# Substitutions in a nanobody against a bacterial YCII-related protein

The nanobody studied here covered a mixed surface on a bacterial YCII-related domain-containing protein. A helical stretch presented both hydrophobic and charged side chains, next to a nonpolar piece of strand and an acidic loop.

Target sequence: MTTLFAIHALDRDGALPVRLAHYDAHKAFLSDTSAHGVRIVMSGPLMSDDGEAMIGSLFLVEAPDRSHVEAFNRADPFHAAGIWRAVTITRFLRRQG

Starting nanobody: QVQLVESGGGLVQAGGSLRLSCAASGSIDSIFLMGWYRQAPGKQRELVAAITRRGRLIYGDFVKGRFTISRGNAKNTVYLQMNSLSVEDTAVYYCAALVLLESGDFDTYWGQGTQVTVSS

Predicted structure:
Amino acid sequence: MTTLFAIHALDRDGALPVRLAHYDAHKAFLSDTSAHGVRIVMSGPLMSDDGEAMIGSLFLVEAPDRSHVEAFNRADPFHAAGIWRAVTITRFLRRQG
Amino acid sequence: QVQLVESGGGLVQAGGSLRLSCAASGSIDSIFLMGWYRQAPGKQRELVAAITRRGRLIYGDFVKGRFTISRGNAKNTVYLQMNSLSVEDTAVYYCAALVLLESGDFDTYWGQGTQVTVSS
Repeated sequence: MTTLFAIHALDRDGALPVRLAHYDAHKAFLSDTSAHGVRIVMSGPLMSDDGEAMIGSLFLVEAPDRSHVEAFNRADPFHAAGIWRAVTITRFLRRQG
Repeated sequence: QVQLVESGGGLVQAGGSLRLSCAASGSIDSIFLMGWYRQAPGKQRELVAAITRRGRLIYGDFVKGRFTISRGNAKNTVYLQMNSLSVEDTAVYYCAALVLLESGDFDTYWGQGTQVTVSS
């Protein structure tokens, strides 16, 4: 039985240059998540209101439990690059979509 | 598809200046931002500067006001003016375009790179 989790990650000030430099590695990491027991339902960058800057990351994932999601998040190249100042992992019940 | 052609690299003495150019062709209307990355031997590629569709400027921390990115009138050409160069700026400089695909995903297209070498 698997459960949905929302990962809401906000970038630190000044992260945009670093995020852009690691973007290809991040996408490569996301292309195969089976090693972590995680399936990505959706993901993408959080954007500034003017649409001109990436300011964070949002994921909706299926995983057996929170610890799998935490390990997945820690393995992301964005984590090692120090891009995120705040990451919140919250269980999500999909009512619609 | 987007193709990128860089020019302007070369050898320069410390304290000197260089101007890099990059011209994009192909599906250029899909470009979200264009800019420059660099990679020195044994180091990770790092963003130097980028300019978005609406003209927002993004610089890497190491630039410290020494470099300026700008865009030509045709919107398919970007320039990098590099002043006060030091040996630490020696690297291959790559033009890059971040493209919003029809799928809604982003992908990065790379130029072939141009060598910048700063001698003491």

All structures and outcomes were computed rather than measured, with each effect judged by comparing predicted interfaces. Each round modified the best design so far, called the reference. Residues are numbered sequentially along each chain, without an antibody numbering scheme.

## Round 1: R56->S and L98->G

With R56->S in CDR2 and L98->G in CDR3, the nanobody was expected to bind about as well as before, and the starting design remained the reference. R56 had rested against target E52 and A53, and L98 against target Y23. Serine made no lasting contact, and glycine only grazed target L20. The pose shifted, bringing binder F32 and L33 onto target L16, which may have offset the losses.

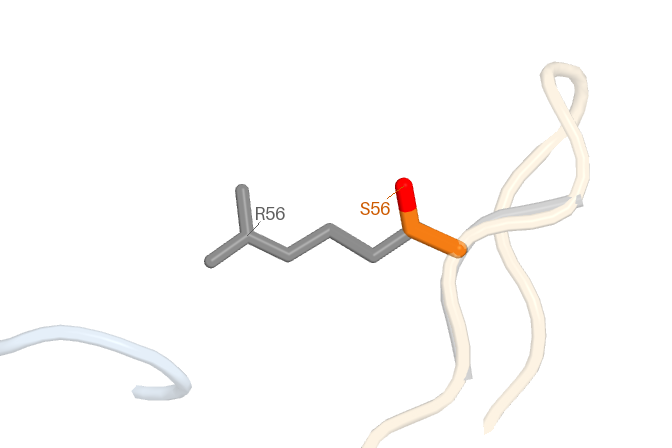
R56->S, with the old binder laid onto the new pose, the old side chain gray and the new one orange; target residues, blue in close-ups, are too distant to appear here. Each close-up shows one of several predicted models, with close polar atoms joined by dashes; the text counts only contacts that most of the models share.

## Round 2: L98->I

L98->I was expected to give a weaker binder and was discarded. The side chain exchanged target Y23 for L20, and binder T108 lost its hydrogen bond to target D24, although binder R54 gained a salt bridge to target E52. Since glycine had been tolerated in the preceding pair, isoleucine's branching near the backbone seemed a likelier cause than the lost Y23 contact.

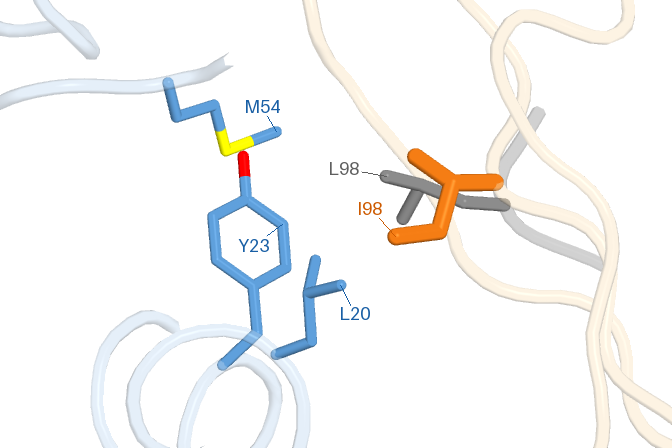
L98->I beside target L20, Y23 and M54.

## Round 3: F32->Y

In CDR1, F32->Y left expected binding about the same and was not retained. Tyrosine preserved the ring's packing against target M47 and E52, reached target M54 and formed a hydrogen bond to the E52 backbone. The cost of removing water from its hydroxyl may have cancelled those gains.

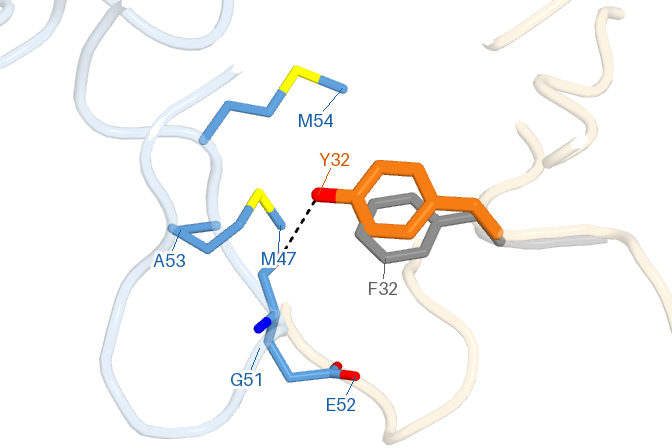
F32->Y with target M47 and the loop from G51 to M54.

## Round 4: Y59->W

A weaker binder was expected from Y59->W in CDR2, so the reference stood. Both rings merely brushed target P17, while binder F106 gained packing against target P45. These contacts did not explain the decline.

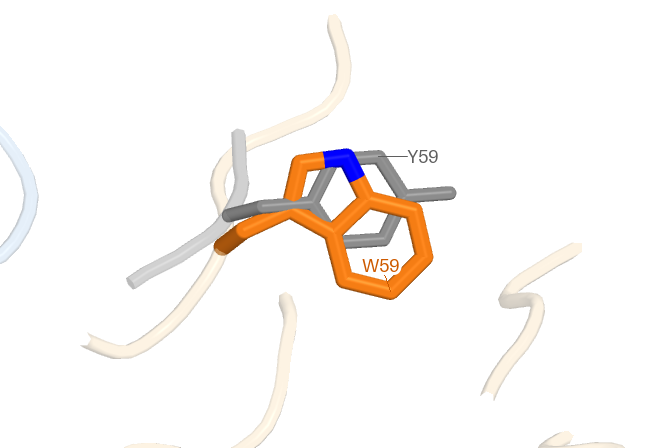
Y59->W, with no target residue near enough to be drawn.

## Round 5: I58->T

The CDR2 substitution I58->T was expected to make a stronger binder, and it entered the reference. Isoleucine had lain across target L16, P17 and L20, whereas the smaller, more polar threonine met only P17. In the shifted pose, binder L33 reached target L16 and P17, and binder F32 reached target A53. Binder Y37 and T52 lost hydrogen bonds, and binder L47 left target L20. Reduced bulk may have let CDR1 settle more favorably.

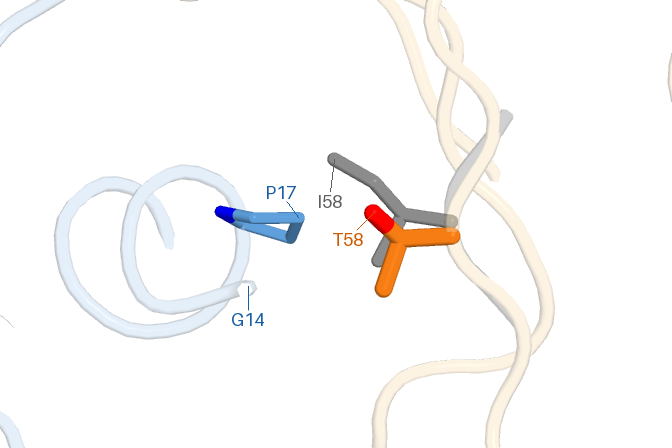
I58->T near target G14 and P17, with the old binder laid onto the new pose.

## Round 6: F106->L

Carrying F106->L in CDR3, the design was expected to be a much weaker binder and was set aside. Phenylalanine had covered target Y23, P45 and M54. Leucine retained Y23 and P45 but missed M54, and its backbone hydrogen bond moved from target K27 to Y23. Incomplete coverage of this hydrophobic patch was a plausible cause.

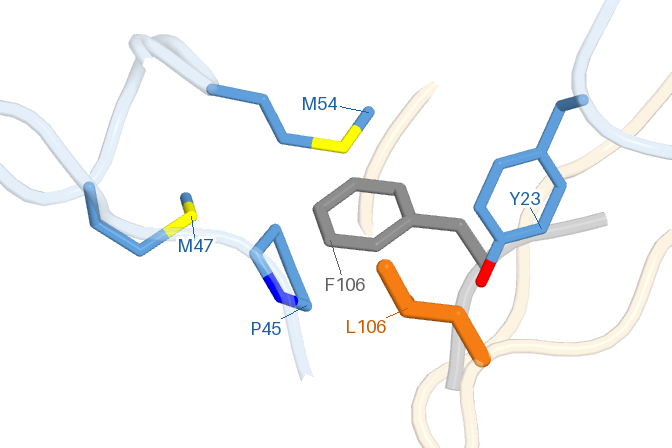
F106->L among target Y23, P45, M47 and M54.

## Round 7: R54->K and F106->L

Combining R54->K in CDR2 with F106->L also gave a much weaker expected binder, and neither was kept. Lysine lay against target E52 as arginine had. L106 made backbone hydrogen bonds to target Y23 and K27 but lacked the packing against P45 and M54. The pose also shifted, drawing binder F32 away from target E52 and A53. Both leucine variants had thus lost M54, whereas the K27 bond survived here without rescuing the design.

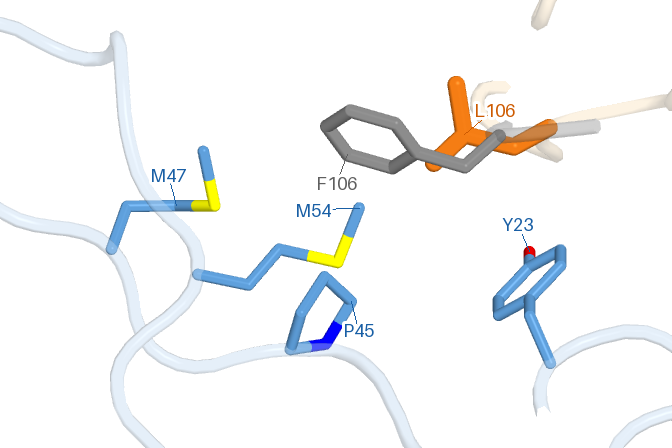
F106->L in the paired variant, with target Y23, P45, M47 and M54.

## Round 8: F32->H

F32->H was expected to weaken binding greatly and was rejected. Phenylalanine had spanned target M47, G51, E52 and A53, but histidine held only E52, through packing and a hydrogen bond to its backbone. Binder L33 also lost target L20. The smaller, polar ring probably suited the methionine-containing surface poorly, despite a new salt bridge from binder R54 to target E52.

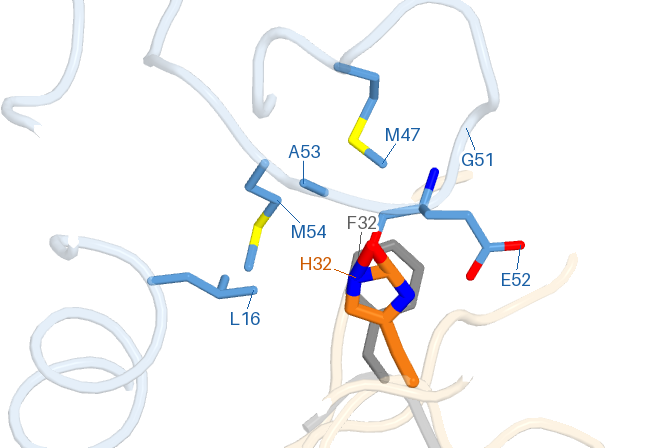
F32->H with target L16, M47 and the loop from G51 to M54.

## Round 9: D29->S

After D29->S in CDR1, the nanobody was expected to be a stronger binder and became the reference, now carrying S29 and T58. Neither aspartate nor serine touched the target consistently, so direct contacts offered no explanation. A change in CDR1 conformation or reduced long-range repulsion from the target's acidic loop was possible.

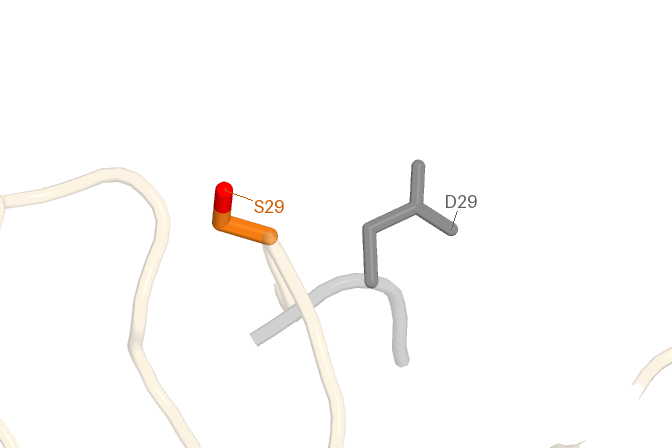
D29->S, with the old binder laid onto the new pose and no target residue close enough to show.

## Round 10: F32->H

On the updated reference, F32->H again produced a much weaker expected binder and was dropped. Packing against target M47, E52 and A53 dwindled to a glancing contact with E52. Binder L33 again left target L20, while binder R53 and R54 lost contacts with target E52 and D50, respectively. The repetition suggested that a larger, less polar ring supported neighboring interactions too.

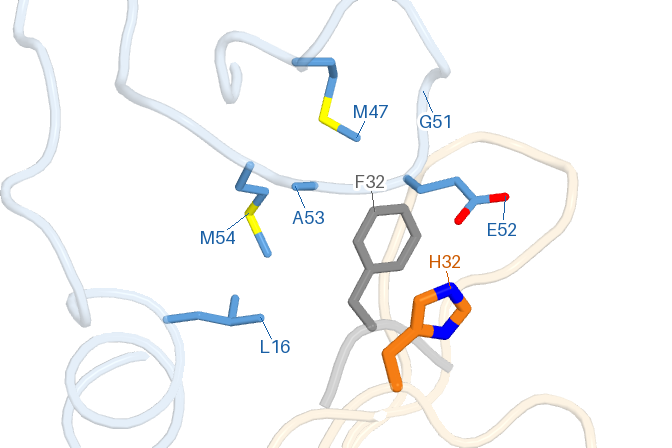
F32->H alongside target L16, M47, G51, E52, A53 and M54.

## Round 11: L98->P

L98->P was expected to yield a far weaker binder, leaving the reference unchanged. By this stage leucine sat against target L16, L20 and M54, but the proline variant could not be placed reliably on the target. Proline restricts the backbone and lacks an amide hydrogen, so it may have distorted the base of CDR3.

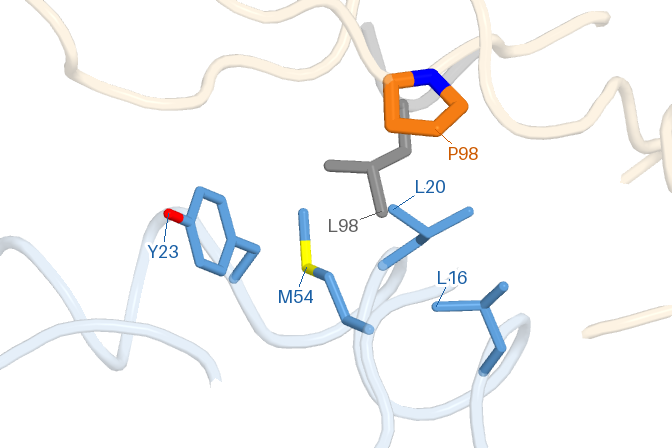
L98->P with target L16, L20, Y23 and M54.

## Round 12: A96->I and A97->R

Together, A96->I and A97->R in CDR3 were expected to make a much weaker binder and were not adopted. A96 had nestled against target L20, which A97 touched lightly, and neither replacement maintained a target contact. Binder L33 lost target P17, and the salt bridge from binder R54 to target D50 disappeared. Added bulk or charge may have disturbed the loop, although the two substitutions could not be assessed separately.

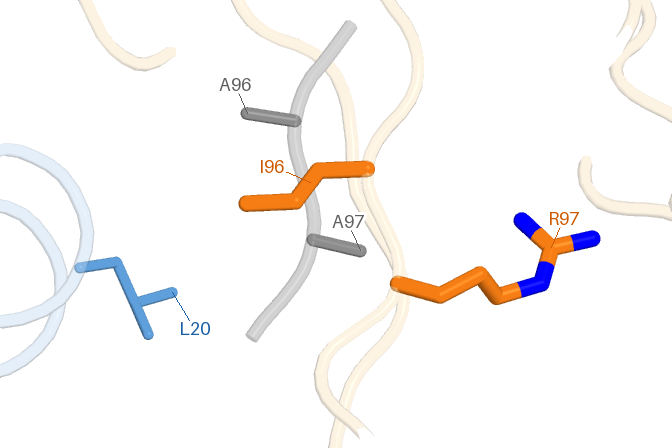
A96->I and A97->R near target L20.

## Round 13: S103->D

Expected binding was essentially unchanged by S103->D in CDR3, and serine stayed. Neither residue engaged the target steadily, consistent with a position where an added charge mattered little.

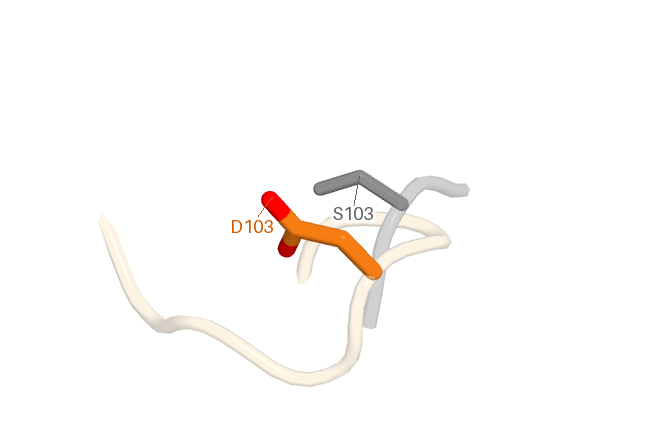
S103->D, with no target residue within drawing distance.

## Round 14: A97->Y and F106->Y

The variant with A97->Y and F106->Y was expected to be a comparable binder and did not replace the reference. Y97, like alanine, only skimmed target L20. Y106 kept target P45 and M54, lost M47, and packed against Y23 in place of the earlier backbone hydrogen bond. Continued coverage of the hydrophobic patch may explain the tolerance.

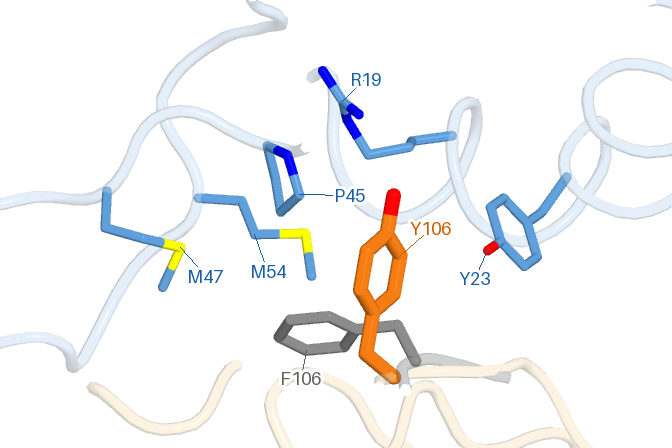
F106->Y with target R19, Y23, P45, M47 and M54.

## Round 15: D105->E

D105->E in CDR3 gave neither a stronger nor a weaker expected binder and was not carried forward. D105 had formed a salt bridge with target K27 in the starting design but had no persistent partner in the current reference. The longer glutamate found none either.

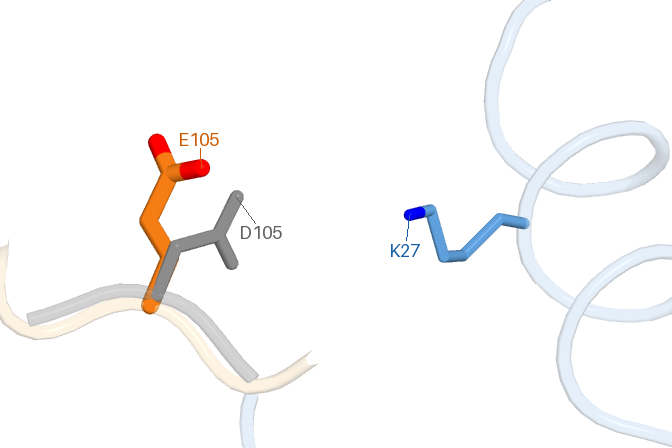
D105->E and target K27.

## Round 16: R56->E and F106->L

Pairing R56->E with F106->L was expected to produce a stronger binder, and both were kept. R56 had only brushed target D13 and G14, and glutamate made no stable contact. L106 gave up target M47 but covered Y23, P45 and M54, preserving the backbone hydrogen bond to Y23. Binder F32 exchanged target A53 for M54.

Unlike in rounds 6 and 7, leucine reached M54, which may explain why it was accommodated. Neither substitution was tested alone on this reference, so the gain could be assigned only to the pair.

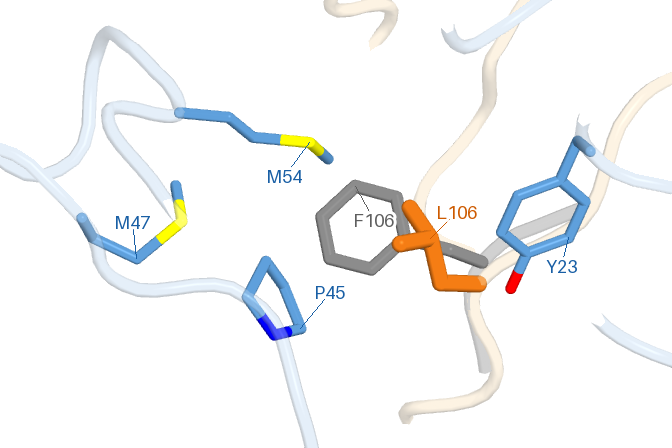
F106->L with target Y23, P45, M47 and M54.

## The design with D29->S, R56->E, I58->T and F106->L

The round 16 design was the best overall. It had a confidently predicted interface and was expected to be a much stronger binder than the starting nanobody.

Final sequence: QVQLVESGGGLVQAGGSLRLSCAASGSISSIFLMGWYRQAPGKQRELVAAITRRGELTYGDFVKGRFTISRGNAKNTVYLQMNSLSVEDTAVYYCAALVLLESGDLDTYWGQGTQVTVSS

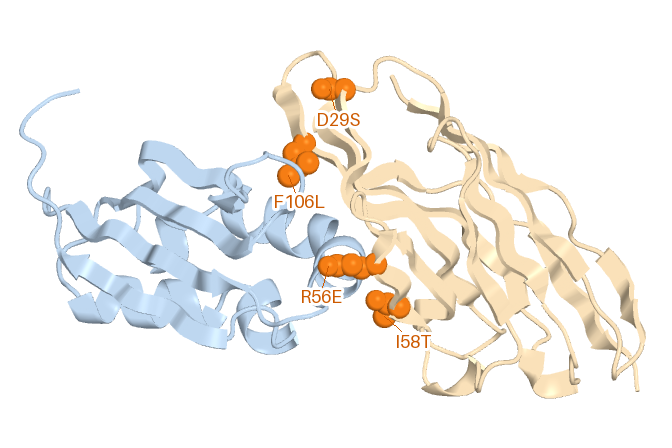
The final complex, with the target pale blue, the binder pale orange and side chains that differ from the start as orange spheres.

## What the predictions favored

The predictions favored broad nonpolar coverage of the target helix. Binder L33 and L98 covered target L16 and L20, with binder Y37, A96, T108 and W110 also surrounding L20. Beside target P17, the compact T58 was preferred to isoleucine. Polar contacts completed the modelled interface: binder R53 and R54 formed salt bridges with target E52 and D50, binder D107 paired with target K27 despite lying near the like-charged D24, and binder T108 hydrogen-bonded to D24.

Around the target's methionines, the predictions favored phenylalanine or tyrosine at binder position 32 and a largely hydrophobic side chain reaching target M54 at position 106. Leucine served there only in the design that also carried S29 and E56. Serine was preferred to aspartate at binder position 29 even without direct contact, while the acidic substitutions at 103 and 105 made little difference. The binder changes to avoid, on these predictions, were histidine at 32, tryptophan at 59, isoleucine or proline at 98, and the combination of I96 with R97.